Student: Which surface of the target does this binder cover?

Tutor: The target is a putative restriction endonuclease domain-containing protein. The binder, an antibody Fv, covers a helical stretch rich in lysine and other charged residues, plus neighbouring loops. The structures and binding effects are model predictions, so experiments might show something different.

Student: Here is the target: MGNTYTTGFPQHINMSFFLRLPWPEGEPHAYCSHESAEYLADLLGKRAAIRQAKPITLPNDSEPEPDIAIVQRLGREYREHHPYPENIFWLIEYANSSLEKDLERKSKIYAEAGILEYWVVNLKKLHLVVFREILDGEYATKLTLTAGTIQPLAFPDISIAVEQIINS

And the starting binder: VH: EVKLEESGGGLVQPGGSMKLSCVASGFTSNEYSINWVRQSPEKGLEWVAEIYKLGDSSVTYYAESVKGRFTISSDKSKRSVYLQMNNLRAEDTGIYFCSLEIGEDSYWGQGTLVTVSS VL: QAVVTQESALTTSPGETVTLTCRSSTGAVTDSNYANWVQEKPDHLFTGLIGGTDERNPGVPARFSGSLIGDKAALTITGAQTDDEAIYFCALWFSSVWVFGGGTKLTVL

Here is the predicted structure of the unmutated complex.
């Protein structure tokens, strides 16, 4: 909370600890993921916890580390376990080389695990892919967005600007 | 530093079975694919099967020519991927390579020869 | 079943630019086919060159570049060298399968 939002990332007070340079132009994945997490934290406030590149626990005990996990705010309970699918509102992943086949493969894993909503930002094509509605272990709904707003399933009253997620 | 080593090839009669192994090391990503690709004089390179890994989760894909006969699997503790080949046919003869795909990058092993002949 | 077609052979000279192409029987090659280029040198030594149409693998010289040209995927070698003599394969993704082309034998004289 205290160290991330409204700090003006990426600016000349940056994470390049060896050099006092502007934000590195060659790290769009890290920049976009971080900016999106701050934007979502401002929108959601106390209604969710935002986890960046931290483990979640799937039913088969695998522990992937999605770029952003929007989860129930359970505080100290997460000292005892990582978020399970029932704790997760949705996941966001950024892909510098997001291939459609990789999106299909990863989406199948998350759908089988019971993750109700999954977003992929394609940094090469500059669009947002939204996976929803699990049927027979697969997402039955796939949206591809380049602009406008979208409301996450868990927070239908929250309008998220697509351009803020793909251009952050 | 990425290292792939195939093994398990040899001579087998039509209708027989064989299990190939691929040991993959020298990388740290928890998201990657292992592909089996075979090479023969008649058909050149032919993709056979793929296992996509995300941590302990996986998704598999197969070429139509091997569907129902071949099964790709993995054993994380042994850093190994396997290709179980059943009901082998003469057209399955070739050099079988495993290839590791991480993002857009691919790495190839040296191959293991499978000969299906009576 | 998709068929992927490449030139069977091409000849170039050191220092020249050569372009190898990769065509799909199902229509124009796009970024959704994730064209891959692989080099084979003698004794079945395979080296990945390009993935995802235009992404160079680590350690691959900058003279190798991938692109889409017209309806085809292309591998361009800018300033060919004698040790670029090899067989070059492309592979295209079709929803759930990879299909390899027949390979192009590049001779550098």
């Amino acid at each position: 909370m205290g160290n991330t939002y409204t700090t003006g990332f990426p600016q000349h007070i940056n994470m390049s600890f060896f050099l006092r340079l502007p934000w590195p132009e060659g790290e769009p994945h890290a920049y976009c993921s971080h900016e999106s997490a701050e934007y979502l934290a401002d929108l959601l406030g106390k209604r969710a916890a935002i986890r960046q590149a931290k483990p979640i626990t799937l039913p088969n005990d695998s522990e992937p580390e999605p770029d952003i996990a929007i989860v129930q705010r359970l505080g100290r309970e997460y000292r005892e376990h990582h978020p399970y699918p029932e704790n997760i509102f949705w996941l966001i992943e950024y892909a510098n080389s997001s291939l459609e086949k990789d999106l299909e493969r990863k989406s199948k894993i998350y759908a089988e695990a019971g993750i109700l909503e999954y977003w992929v930002v394609n940094l090469k094509k500059l669009h947002l892919v939204v996976f929803r509605e699990i049927l027979d272990g697969e997402y039955a709904t796939k949206l591809t967005l380049t602009a406008g707003t979208i409301q996450p399933l868990a927070f239908p009253d929250i309008s998220i600007a697509v351009e803020q997620i793909i251009n952050s | 530093e990425v290292k792939l080593e195939e093994s398990g090839g040899g001579l087998v009669q039509p209708g027989g079975s064989m299990k190939l192994s691929c040991v993959a090391s020298g990388f740290t990503s928890n998201e990657y694919s292992i592909n089996w690709v075979r090479q023969s004089p008649e058909k050149g390179l032919e993709w056979v099967a793929e296992i996509y890994k995300l941590g302990d989760s996986s998704v598999t894909y197969y070429a139509e020519s091997v569907k129902g006969r071949f099964t790709i699997s993995s054993d994380k503790s042994k850093r190994s991927v396997y290709l179980q080949m059943n009901n082998l046919r003469a057209e399955d003869t070739g050099i079988y390579f495993c290839s590791l795909e991480i993002g857009e990058d691919s790495y190839w092993g040296q191959g293991t020869l499978v000969t299906v002949s009576s | 079943q998709a068929v992927v077609t490449q030139e069977s052979a091409l000849t170039t000279s050191p220092g020249e630019t050569v372009t190898l192409t990769c065509r799909s029987s199902t229509g124009a090659v796009t970024d959704s086919n994730y064209a891959n280029w692989v080099q084979e040198k003698p004794d079945h030594l395979f080296t990945g060159l390009i993935g995802g149409t235009d992404e160079r693998n680590p350690g691959v010289p900058a003279r190798f570049s991938g692109s889409l040209i017209g309806d085809k995927a292309a591998l361009t070698i800018t300033g060919a060298q004698t040790d670029d003599e090899a067989i070059y394969f492309c592979a295209l993704w079709f929803s759930s399968v990879w299909v390899f082309g027949g390979g192009t034998k590049l001779t550098v004289l």

How do we tell their residues apart?

Tutor: HC and LC mark the binder's heavy and light chains, each numbered sequentially. Residues without either label are the target's.

Student: Tell me whether HC Ser57Ile affects binding.

Tutor: It seems to: predicted binding weakens. This CDR-H2 serine hydrogen-bonds to Asn60 and Ser62 and rests against Ile109. Isoleucine's side chain cannot form those bonds, a plausible cause, although the mutant has no reliable pose to inspect.

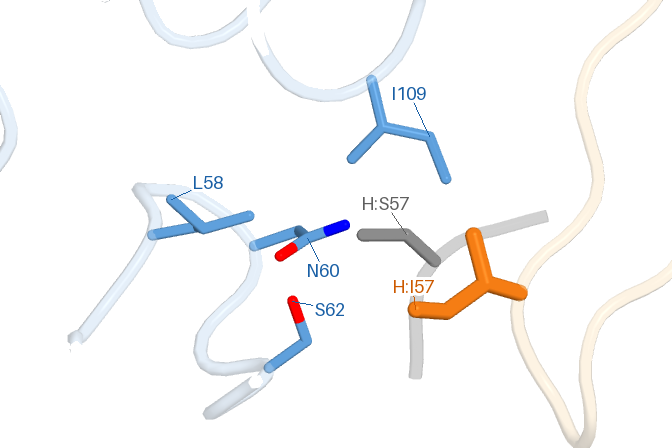
HC Ser57Ile near Asn60, Ser62 and Ile109, with the old side chain gray, the new one orange and target residues blue. Here and below, any dashes link polar atoms that lie close in one sampled model; the text counts only contacts that most of the models share.

Student: Is LC Ser32Arg an improvement or a regression?

Tutor: A predicted regression, so the starting design remains the current lead. The CDR-L1 serine only grazes Glu100 and Lys125. Arginine might crowd that spot or repel the lysine, but the mutant's placement is too uncertain to tell.

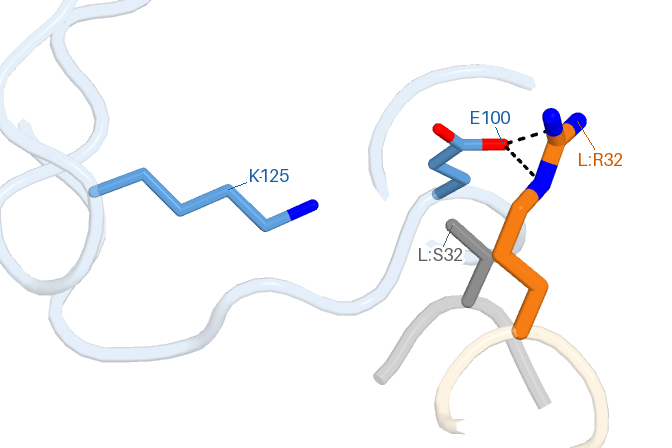
LC Ser32Arg beside Glu100 and Lys125.

Student: Would a mutant with HC Asp56Ser and LC Trp93Tyr bind less well?

Tutor: No, it is predicted to bind better, and becomes the current lead. HC position 56 still lies against Ser62, and LC position 93 against Lys101. Elsewhere, LC Asp31 gains a salt bridge to Lys124, while HC Ser33 loses its hydrogen bond to Arg105. Neither substitution can be credited alone.

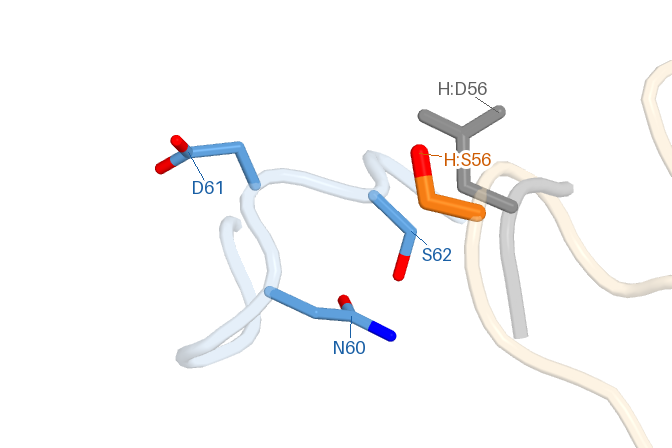
HC Asp56Ser with Asn60, Asp61 and Ser62.

Student: Would binding be better or worse after LC Val97Asp?

Tutor: Neither, it is expected to be similar, so valine stays. Neither side chain at this CDR-L3 position steadily touches the target. LC Tyr34 loses a hydrogen bond to the Glu100 backbone, but HC Glu31 no longer sits near the like-charged Asp102, which may compensate.

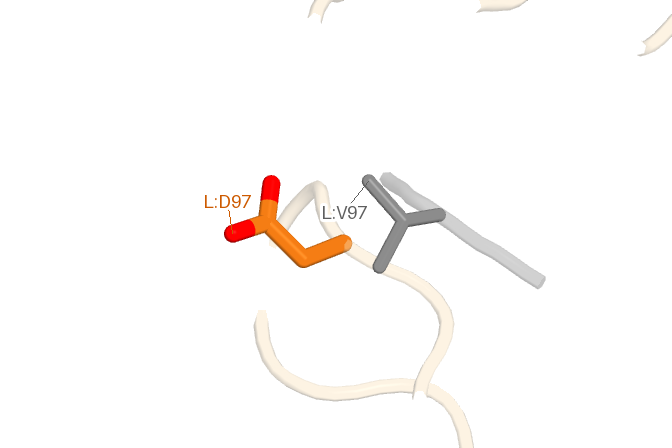
LC Val97Asp, with no target residue close enough to draw.

Student: Tell me whether LC Tyr93Ala makes a difference.

Tutor: It seems to: modelled binding weakens. The CDR-L3 ring leans on Lys101, whereas alanine makes no lasting contact, suggesting that the lysine's long side chain needs a broad surface to rest on. LC Asp31 also shifts to Lys125, and LC Asp54 takes over its salt bridge with Lys124.

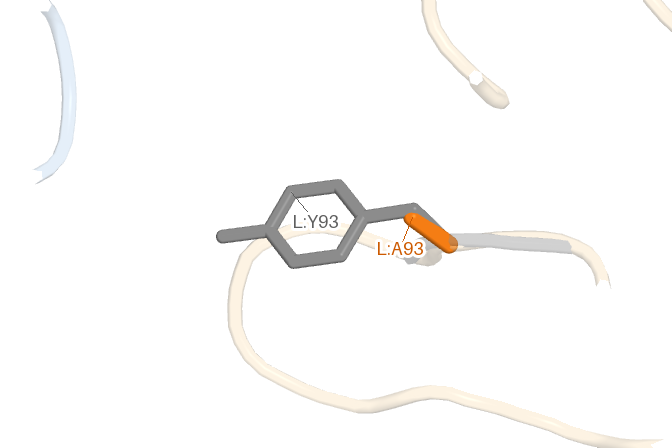
LC Tyr93Ala, with the old binder overlaid on the new pose and no target residue near enough to draw.

Student: Is LC Asp31Tyr a step forward or back from the current lead?

Tutor: Back, by prediction. The CDR-L1 aspartate pairs with Lys124, while the neutral tyrosine finds no stable partner. HC Ser57 also loses its hydrogen bond to Asn60. Those losses probably outweigh a new contact between HC Glu104 and Leu99.

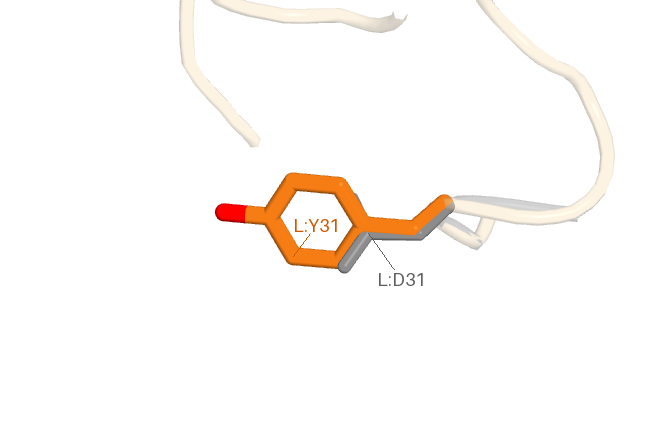
LC Asp31Tyr, with the old binder overlaid on the new pose and no target residue in drawing range.

Student: Would LC Gly52Gln bind less well?

Tutor: No, it is predicted to bind about as well, and glycine stays. This CDR-L2 glycine has no consistent contact, while glutamine reaches Leu99. That gain may be cancelled by losing the HC Glu104 hydrogen bond to Ser98 and the LC Asp31 salt bridge to Lys124.

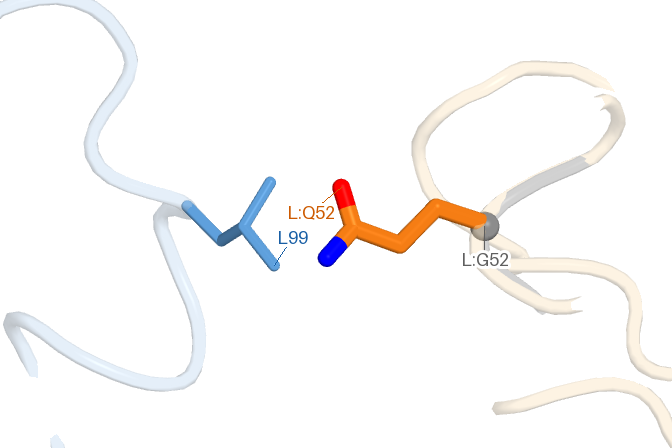
LC Gly52Gln near Leu99, with the old binder overlaid on the new pose.

Student: Better or worse after HC Leu54Val with LC Tyr34His?

Tutor: Far worse, as modelled. In the current lead, the leucine nestles against Pro64, Ile109 and Tyr110. The tyrosine contacts Ser97, Ser98 and Lys101 and hydrogen-bonds to the backbones of Ser97 and Glu100. Smaller side chains could loosen both patches, but the mutant's pose is unreliable and the two effects cannot be separated.

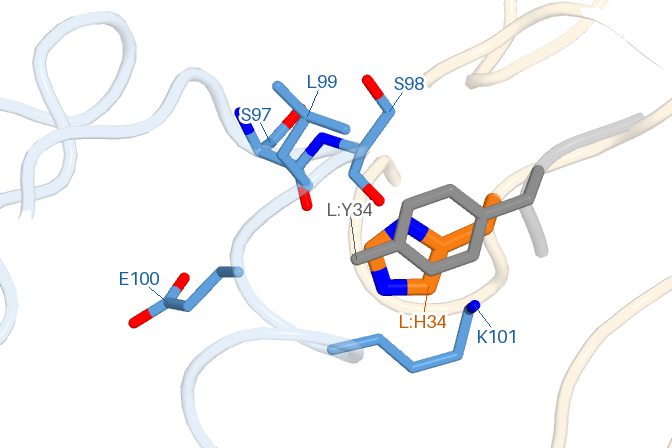
LC Tyr34His beside the stretch from Ser97 to Lys101.

Student: Tell me whether LC Tyr34Asp affects binding.

Tutor: It seems to: predicted binding improves greatly, making this the current lead. Where tyrosine reaches Ser97 and Ser98, aspartate settles against Leu99 and Glu100 and hydrogen-bonds to the backbones of Glu100 and Lys101. A short carboxylate probably suits the exposed backbone amides where this helix begins. Lys101 also gains a hydrogen bond with HC Ser33 and a salt bridge with HC Glu50, although HC Glu104 loses its bond to Ser98 and LC Asp31 its bridge to Lys124.

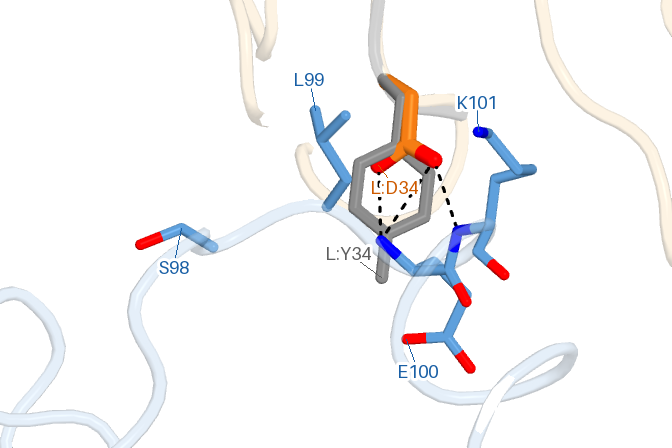
LC Tyr34Asp near Leu99, Glu100 and Lys101, with the old binder overlaid on the new pose.

Student: Is LC Trp98Asp an improvement or a regression?

Tutor: A predicted improvement, and it is carried forward. The CDR-L3 tryptophan lies against Lys101, while aspartate forms a salt bridge with it. That pairing apparently outweighs the lysine's lost hydrogen bond with HC Ser33 and lost bridge with HC Glu50.

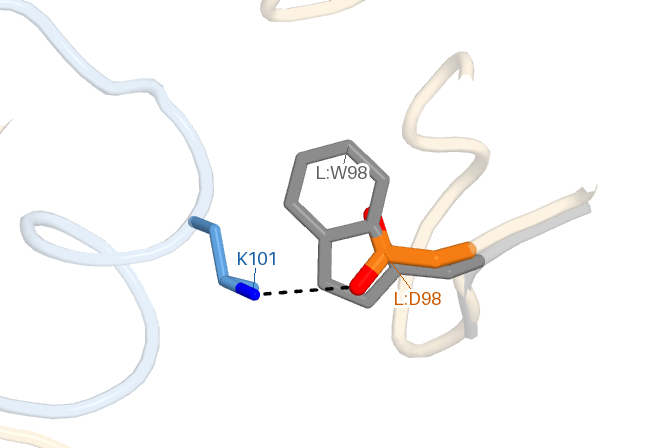
LC Trp98Asp beside Lys101.

Student: Would LC Gly52Met bind less well than the current lead?

Tutor: Yes, far less well, by prediction. Glycine now brushes Leu99 and Lys124. Methionine presses against Ser97, Ser98 and Leu99, while HC Glu104 loses its hold on Leu99 and the Ser98 backbone. The added bulk seems to displace a more useful partner.

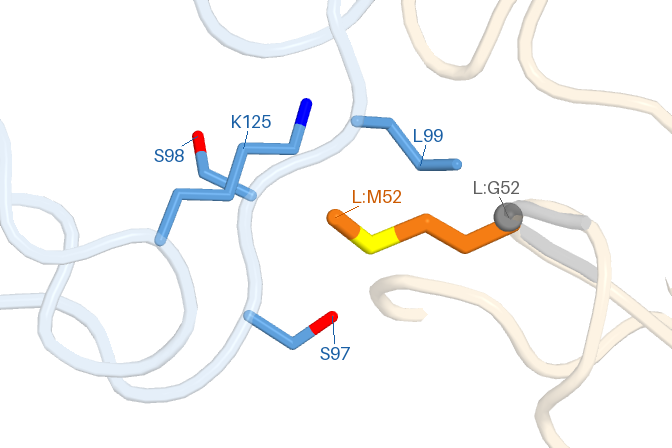
LC Gly52Met with Ser97, Ser98, Leu99 and Lys125.

Student: Would binding be better or worse after LC Gly52Thr?

Tutor: Worse, the prediction suggests. Threonine skims Leu99 and Lys124 much as glycine does, adding only a faint touch on Ser98. The contacts don't explain the drop.

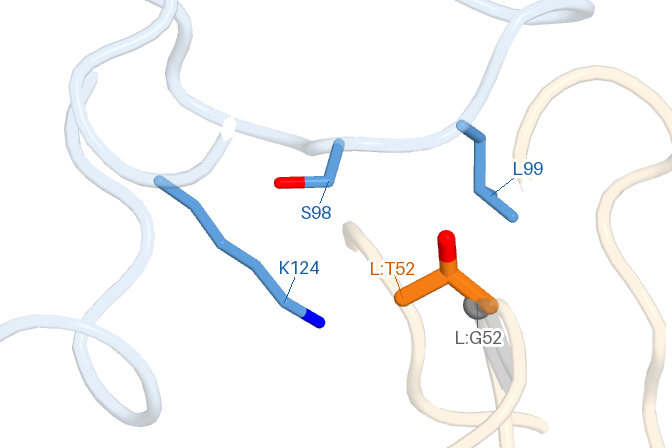
LC Gly52Thr near Ser98, Leu99 and Lys124, with the old binder overlaid on the new pose.

Student: Tell me whether HC Gly103Arg with LC Gly52Leu changes binding.

Tutor: It seems to: computed binding weakens sharply. The CDR-H3 arginine, like glycine, hardly touches Leu99 and Asp102. Leucine covers Ser97, Ser98 and Leu99, and HC Glu104 again loses its contacts there, though LC Asp31 gains a salt bridge to Lys125. The resemblance to methionine suggests crowding, but arginine may contribute too.

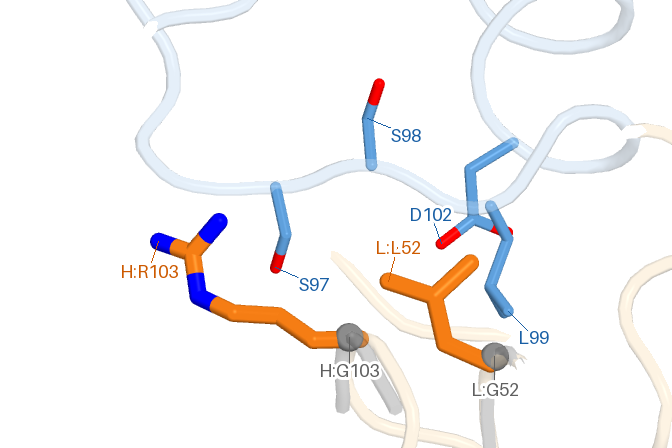
LC Gly52Leu and HC Gly103Arg with Ser97, Ser98, Leu99 and Asp102.

Student: Is HC Ser57Asn an improvement or a regression?

Tutor: Neither; it is predicted to perform on par, so serine stays. Asparagine keeps the hydrogen bonds to Asn60 and Ser62 and the contact with Ile109. Set beside isoleucine, this suggests that hydrogen bonding matters here.

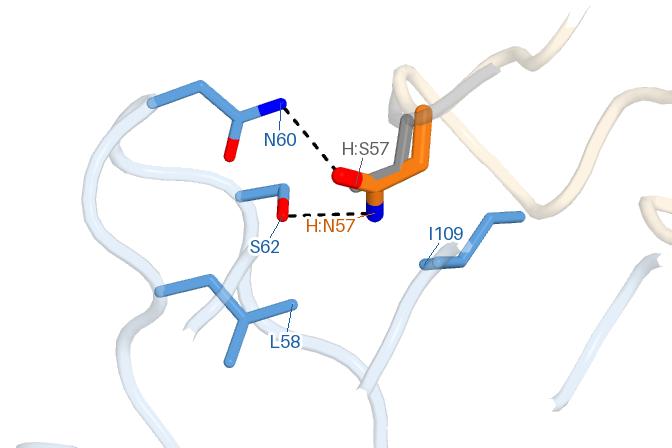
HC Ser57Asn near Asn60, Ser62 and Ile109.

Student: Would LC Asp34Asn bind less well?

Tutor: Yes, less well, as modelled. Asparagine retains the packing against Leu99 and Glu100 and the bonds to the Glu100 and Lys101 backbones, so contacts alone don't explain it. The negative charge probably helps at the helix's partially positive start.

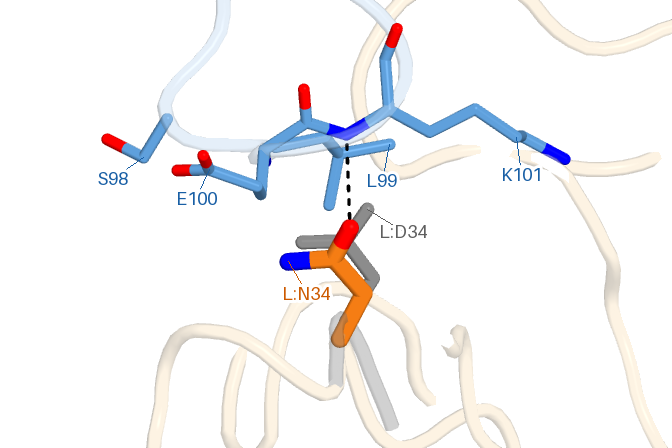
LC Asp34Asn with Ser98, Leu99, Glu100 and Lys101.

Student: Which design comes out best overall?

Tutor: The one combining HC Asp56Ser, LC Trp93Tyr, LC Tyr34Asp and LC Trp98Asp. It is predicted to bind far better than the start, with a confidently modelled interface.

Its sequence is: VH: EVKLEESGGGLVQPGGSMKLSCVASGFTSNEYSINWVRQSPEKGLEWVAEIYKLGSSSVTYYAESVKGRFTISSDKSKRSVYLQMNNLRAEDTGIYFCSLEIGEDSYWGQGTLVTVSS VL: QAVVTQESALTTSPGETVTLTCRSSTGAVTDSNDANWVQEKPDHLFTGLIGGTDERNPGVPARFSGSLIGDKAALTITGAQTDDEAIYFCALYFSSVDVFGGGTKLTVL

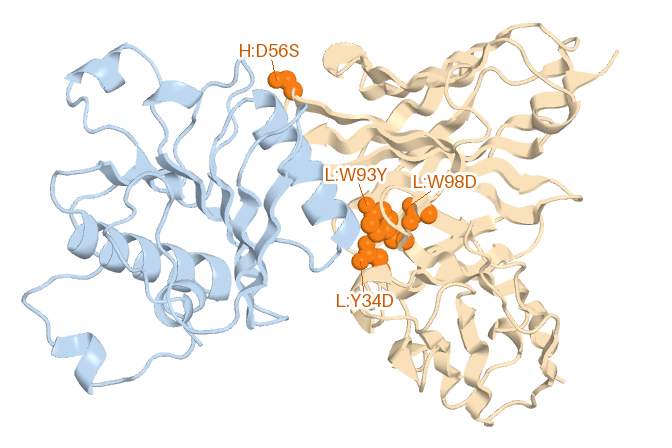
The final complex, with the target pale blue, the binder pale orange and side chains that differ from the start as orange spheres.

Student: What does this target want from a binder?

Tutor: The predictions favor well-placed negative charge: aspartate at LC 34 against the Glu100 and Lys101 backbones, and aspartate at LC 98 against Lys101's side chain. Other acids form salt bridges too: HC Glu31 with Lys106, HC Glu50 with Arg105, HC Glu101 with Lys101, and LC Asp54 and LC Glu55 with Lys124.

They also favor an aromatic ring at LC 93 and a small hydrogen-bonding residue at HC 57, with HC Tyr52, HC Leu54 and HC Val59 gathered around Ile109. Glycine is safest at LC 52, where glutamine is tolerated in an earlier lead but every replacement tried in the best design lowers predicted binding. The predictions likewise advise against isoleucine at HC 57, tyrosine at LC 31, arginine at LC 32 and removing the charge at LC 34.